The target is the bacterial UPF0237 protein UC3_00833.

Target sequence: MRGILTVVGKDKVGIIAGVSQELAALNLNILDVSQTIMDNYFTMMMVLSLEKSTVSFEEIREKLNVLGQSLGVTIHIQNEEIFNTMHKL

Starting nanobody, numbered sequentially along the chain: QLQLVESGGGLVQAGGSMRLSCAASGTISNYIVGWHRQAPGKQRELVAKILISRTWYDDSVKGRFTISRDNTKNTVYLQMNSLKVEDTAVYYCAALRVLDGGKVYWGQGTQVTVSS

Folding the sequences together gives this model.
């Protein structure tokens, strides 16, 4: 029901605005955010609620990938279950 | 390549407190970070983990241990209170890179010894 969004790339104006607009259009609620700029690189991670999504997880993934290309950054979303892989270490 | 260095371990009496630190050589903001421990003769076990501000604790430490992080210092902490002899172990931090779904970096560990 939750996804972990990561955004990485060269920093430029409009990255957060573009990502937030797309999340709103997909009806994805932001539950938690961490963002850092290091030198000229932008990094951001979010926890998203997918419960009220209007489309499938795979469609969300594809739309965010396309958005990343238009913004010049890499955008990736994974199921929150990756948080559970720490138990297998 | 991310490197992790644990510190803060040592000898403490039962009932005491200790704070461990895991210092990273670079940004850890897009990693899941955990503390594991390995007692003599036992398998390594996850004690606590953190994703952004979301945390999880093993039942054996819940209410006594607190994981936290400071991304401005690239450091993750484990505050250990009400320590018990059975908490004696080598404590390791691990960082899992979320972006690629699983590359894991380990520290070398720090010894925690709880005496009765």
């Amino acid at each position: 029901m939750r996804g972990i969004l990561t955004v990485v790339g060269k920093d430029k104006v409009g990255i957060i605005a573009g990502v937030s607009q797309e999340l709103a259009a997909l009806n994805l609620n932001i539950l938690d955010v961490s963002q850092t700029i290091m030198d000229n690189y932008f990094t951001m991670m979010m926890v998203l609620s997918l419960e009220k999504s209007t489309v499938s997880f795979e469609e969300i993934r594809e739309k965010l990938n396309v958005l990343g290309q238009s913004l010049g950054v890499t955008i990736h979303i994974q199921n929150e279950e990756i948080f559970n892989t720490m138990h297998k270490l | 390549q991310l490197q992790l260095v644990e510190s803060g371990g040592g000898l403490v009496q039962a009932g005491g407190s200790m704070r461990l630190s895991c210092a990273a050589s670079g940004t850890i903001s897009n990693y899941i970070v955990g503390w594991h421990r390995q007692a003599p003769g036992k398998q390594r076990e996850l004690v606590a983990k953190i994703l952004i501000s979301r945390t999880w604790y093993d039942d054996s430490v819940k209410g006594r241990f607190t994981i936290s992080r400071d991304n401005t210092k690239n450091t993750v902490y484990l505050q250990m209170n009400s320590l018990k002899v059975e908490d004696t172990a080598v404590y390791y931090c691990a960082a899992l890179r979320v972006l690629d779904g699983g590359k894991v970096y380990w520290g070398q560990g720090t010894q925690v010894t709880v005496s009765s």

All structures and binding outcomes here come from computation rather than experiment.

## Step 1: L99V+D100E

Predicted affinity increases with L99V+D100E in CDR3, and this design becomes the incumbent, the best so far. Valine keeps leucine's contact with target H76, while the longer glutamate just reaches target Q78, where aspartate has no steady partner. These small differences do not clearly explain the gain.

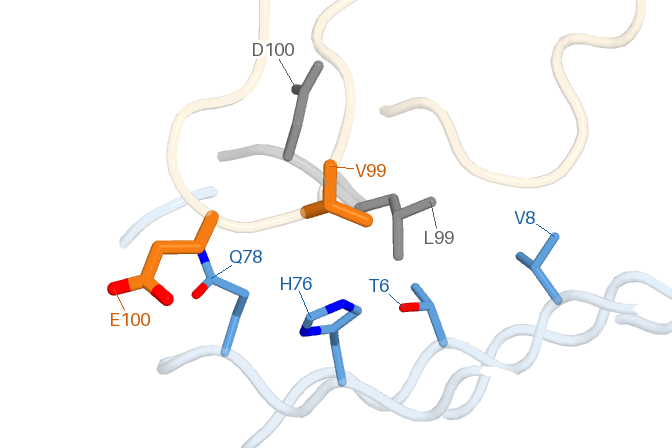
L99V+D100E near target T6, V8, H76 and Q78, with old side chains gray, new ones orange and target residues blue. The close-ups each come from a single predicted structure, whose polar contacts are dashed; the text counts only contacts that most of the models share.

## Step 2: I32A+V33H

The CDR1 pair I32A+V33H is predicted to be advantageous and is carried forward. Binder I32 lies against target I82, F83 and M86, whereas alanine keeps only F83. Position 33 grazes target M86 either way. Binder K49 gains a hydrogen bond to target N84, so the helix may settle more comfortably, though neither change can be credited alone.

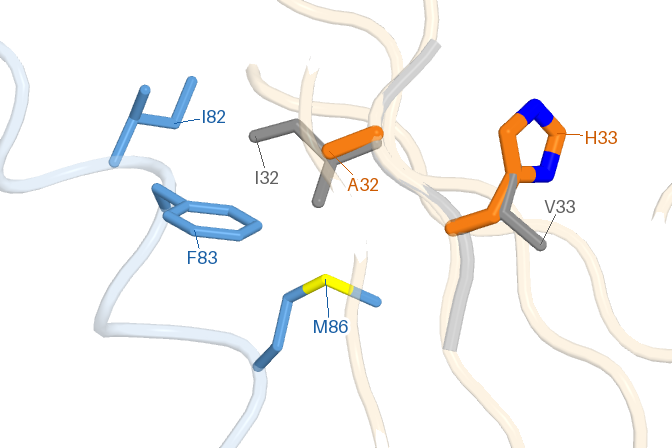
I32A+V33H beside target I82, F83 and M86.

## Step 3: I52N+S53R

With I52N+S53R in CDR2, predicted affinity decreases, and the incumbent stays. Asparagine hydrogen-bonds to target D32 and the M45 backbone but gives up isoleucine's contacts with V33 and M46. Binder R53 keeps the backbone bond to target D32 and loses the one from serine's hydroxyl. The new polar bonds apparently do not repay these losses.

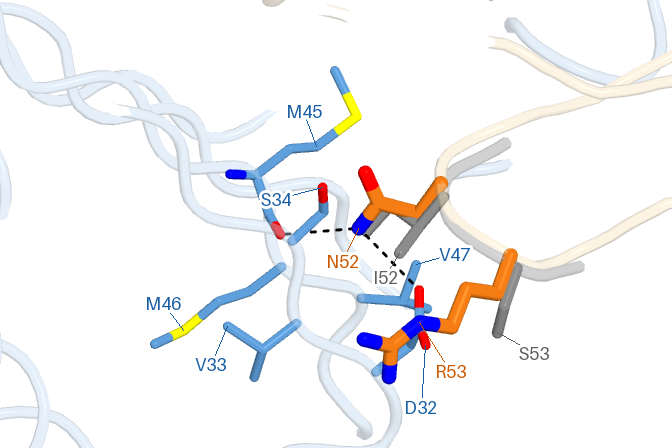
I52N+S53R with target D32, V33, S34, M45, M46 and V47.

## Step 4: G102F

G102F in CDR3 is predicted to be damaging and is dropped. Glycine only brushes target I82, while phenylalanine rests against I82 and T85, and binder T27 picks up target M38. The added contacts do not explain the loss, but the loop may need glycine's flexibility.

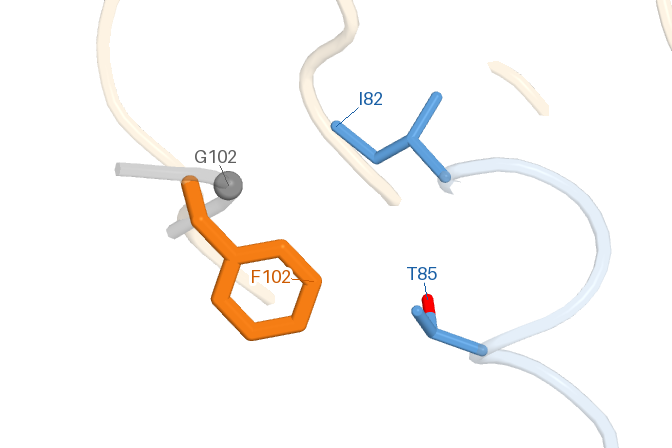
G102F next to target I82 and T85.

## Step 5: R54W+V99Y

R54W+V99Y decreases predicted affinity sharply, so neither change is kept. In CDR2, R54 touches target V47 and sits near the like-charged R2. Tryptophan removes that charge, contacts target R2, L31, D32 and V47, and hydrogen-bonds to D32. In CDR3, tyrosine firms up valine's faint contacts with target T6 and H76. The contacts offer no clear cause, though one or both rings may be hard to accommodate.

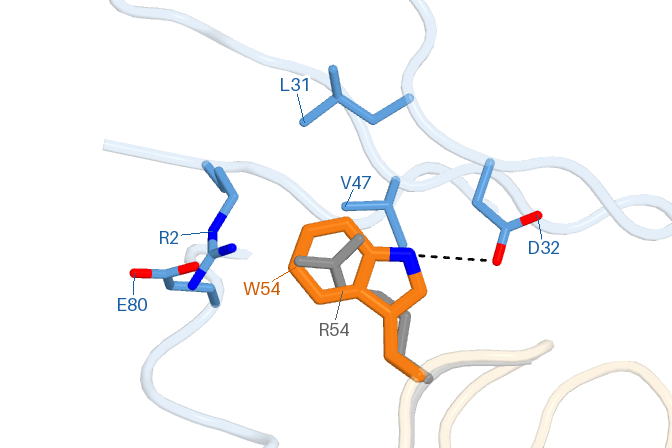
R54W among target R2, L31, D32, V47 and E80.

## Step 6: K49M+E100N

K49M+E100N is predicted to be severely damaging, and the incumbent stands. In CDR2, K49 lies along target F83, M86 and H87, hydrogen-bonding to N84, H87 and the F83 backbone. Binder E100 has no steady contact. The variant cannot be placed reliably on the target, so its contacts are unknown. Losing lysine's amino group is a plausible cause, but is not tested alone.

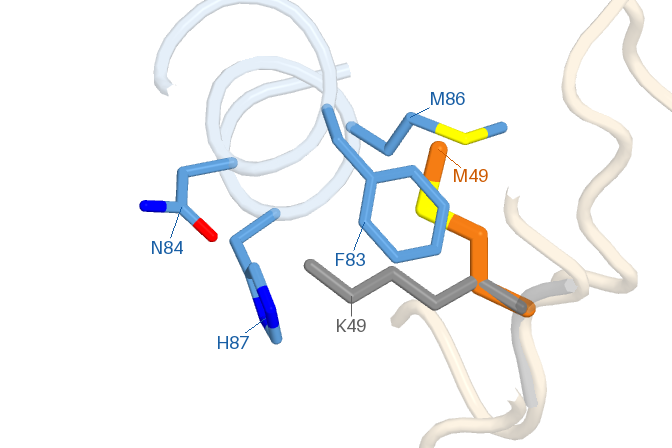
K49M laid onto the earlier design's pose, with target F83, N84, M86 and H87.

## Step 7: Y31I+W56L

Y31I+W56L brings a large decrease in predicted affinity and is discarded. Position 31 in CDR1 skims target M45 before and after. In CDR2, W56 leans on target H87, which leucine hardly reaches, and binder L46 loses target M86. The broad ring may help seat the helix, although Y31 could also matter by supporting its own loop.

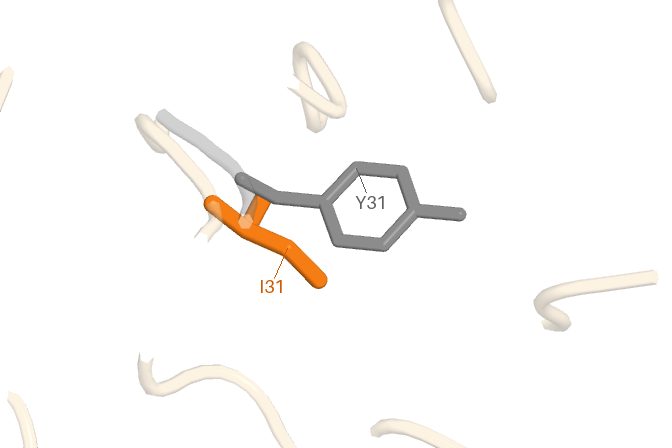
Y31I, with no target residue close enough to be drawn.

## Step 8: N30L

N30L in CDR1 increases predicted affinity and joins the incumbent. Asparagine makes only glancing contact with target T6, V8 and M45, whereas leucine settles against T6 and V8. This single change accounts for the gain, probably because a nonpolar side chain suits the methyl groups on this strand.

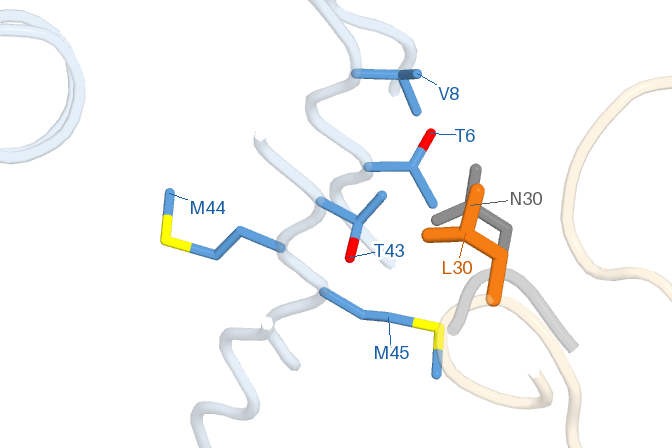
N30L facing target T6, V8, T43, M44 and M45.

## Step 9: K49F+R54K

For K49F+R54K in CDR2, predicted affinity decreases steeply, and the pair is rejected. Phenylalanine cannot make the hydrogen bonds of binder K49 and only skims target F83, M86 and H87. In the incumbent, R54 contacts target D32 and V47 and forms a salt bridge with E80, while lysine merely brushes D32. Positive charge alone does not preserve that bridge in this variant.

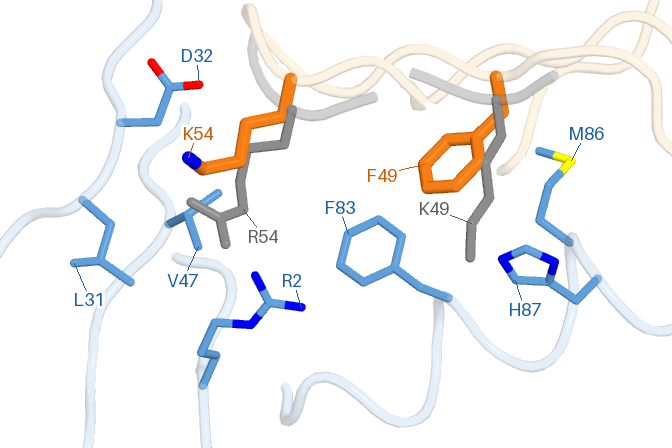
K49F+R54K with target R2, L31, D32, V47, F83, M86 and H87.

## Step 10: L30I

L30I is predicted to be tolerated, with no clear gain, so leucine stays. Isoleucine covers the same target residues, T6 and V8. Elsewhere, binder N71 gains a hydrogen bond to target T36, and binder V98 loses target M45. Nonpolar character seems to matter more than branching at position 30.

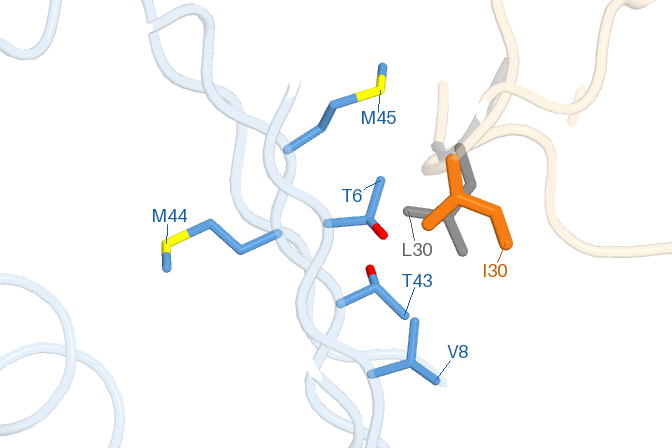
L30I facing target T6, V8, T43, M44 and M45.

## Step 11: W56H+V104M

Predicted affinity decreases with W56H+V104M, leaving the incumbent in place. Histidine retains little of tryptophan's contact with target H87, and CDR3 position 104 switches from target L89 to M86. Binder H36 also loses target L89, binder L46 loses M86, and binder K49 loses its bond to N84. The hold on the target's C-terminal end appears to loosen.

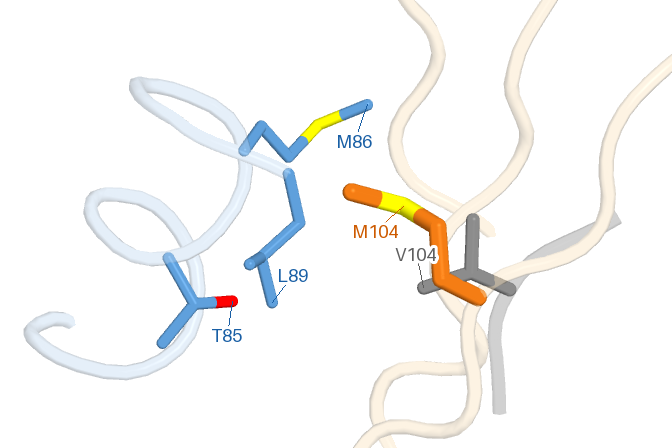
V104M near target T85, M86 and L89.

## Step 12: L30N+V99L

L30N+V99L, which restores the starting residues at both positions, is predicted to be damaging and is not kept. Asparagine again only grazes target T6 and V8, and binder position 99 moves from target T6 to H76. This agrees with step 8, although the share due to V99L is unknown.

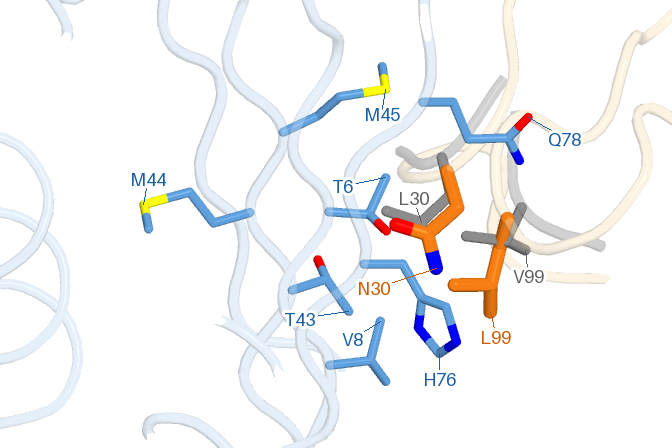
L30N+V99L with target T6, V8, T43, M44, M45, H76 and Q78.

## Step 13: L30F+R97N

L30F+R97N leaves predicted affinity about the same, and the incumbent is retained. Phenylalanine keeps target T6 and V8 and adds T43, while CDR3 position 97 stays at the fringe of target I82. Binder L96 and V98 lose target M86 and M45, respectively, which may offset any benefit from the ring.

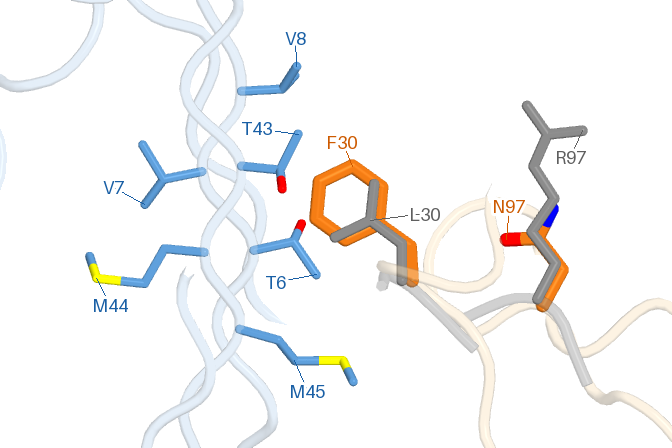
L30F+R97N with target T6, V7, V8, T43, M44 and M45.

## Step 14: I52H+R54Q

The CDR2 pair I52H+R54Q is predicted to be highly damaging and is dropped. Histidine hydrogen-bonds to target D32, S34 and the V33 backbone but lacks isoleucine's contacts with M45 and M46. Glutamine loses the salt bridge to target E80. Binder L51 also leaves target V47, and binder S53 loses its backbone bond to D32. As in step 3, polar bonds at position 52 seem a poor substitute for nonpolar contact, though neither step isolates it.

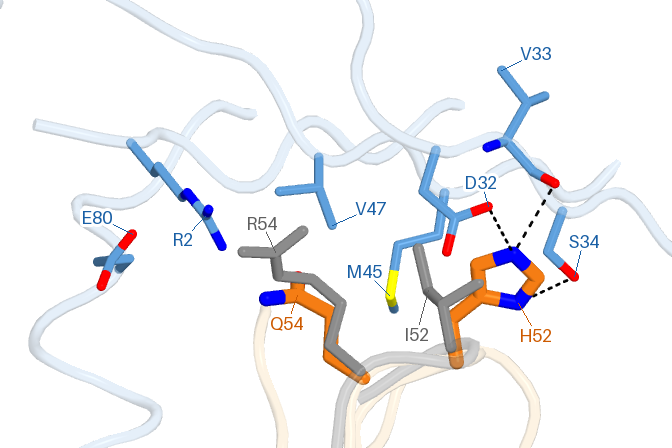
I52H+R54Q among target R2, D32, V33, S34, M45, V47 and E80.

## Step 15: L96P

With L96P in CDR3, predicted affinity decreases, so leucine remains. Proline still contacts target I82 and M86, but binder A32 loses target F83, and binder K49 loses its hydrogen bonds to N84 and H87. The effect looks indirect, perhaps because proline's constrained backbone shifts how the helix sits.

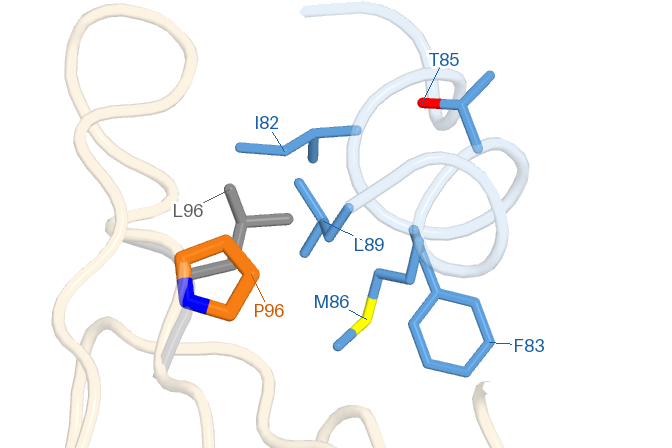
L96P beside target I82, F83, T85, M86 and L89.

## Step 16: S29Q+G34L

S29Q+G34L in CDR1 greatly decreases predicted affinity and is rejected. Glutamine trades serine's hydrogen bond to target T43 for bonds to S34 and contact with T36. Binder G34 lightly touches target M86, whereas leucine has no steady partner. Binder L30 loses target T6 and V8, and binder H36 loses its bond to the M86 backbone, suggesting that the added bulk displaces neighbors.

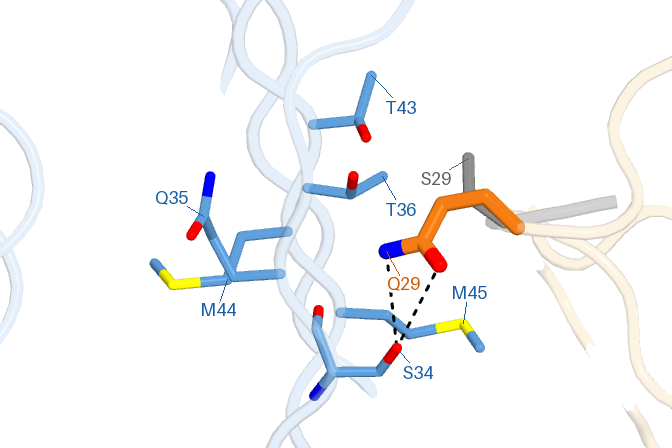
S29Q near target S34, Q35, T36, T43, M44 and M45.

## The resulting design and what the target favors

The best design is the incumbent from step 8, carrying N30L+I32A+V33H+L99V+D100E. Its predicted affinity is much higher than that of the start, and its interface is modelled with confidence.

Final sequence: QLQLVESGGGLVQAGGSMRLSCAASGTISLYAHGWHRQAPGKQRELVAKILISRTWYDDSVKGRFTISRDNTKNTVYLQMNSLKVEDTAVYYCAALRVVEGGKVYWGQGTQVTVSS

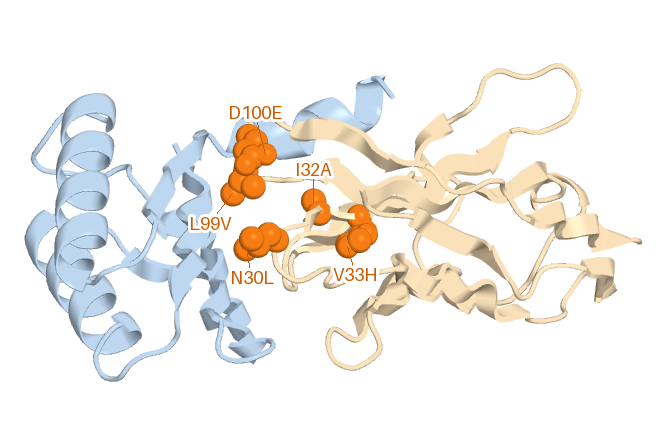
The final complex, with the target pale blue, the binder pale orange and side chains that differ from the start as orange spheres.

The predictions favor a binder that covers the target's strands while holding its C-terminal helix. On the strands, binder position 30 needs a nonpolar side chain against target T6 and V8. Leucine and isoleucine serve about equally, and phenylalanine is tolerated alongside R97N. Binder L51, I52 and V98 supply nonpolar contact around target M45. Around them, binder S29 and S53 hydrogen-bond to target T43 and D32, respectively, and binder R54 pairs with target E80.

At the helix, the favored arrangement has binder K49 donating hydrogen bonds to target F83, N84 and H87, and the large ring of binder W56 against H87. Framework H36 bonds to the target M86 backbone, while binder L46, L96, V104 and W106 provide nonpolar surfaces for target M86 or L89. A small residue at binder position 32 is favored together with H33, as is V99 together with E100.

The predictions argue against phenylalanine at binder position 102 and proline at 96. From paired changes only, they also discourage replacing K49, R54 or W56, making position 52 polar, and enlarging 29 and 34 together. Extra contacts alone do not ensure higher predicted affinity, especially when existing ones are displaced.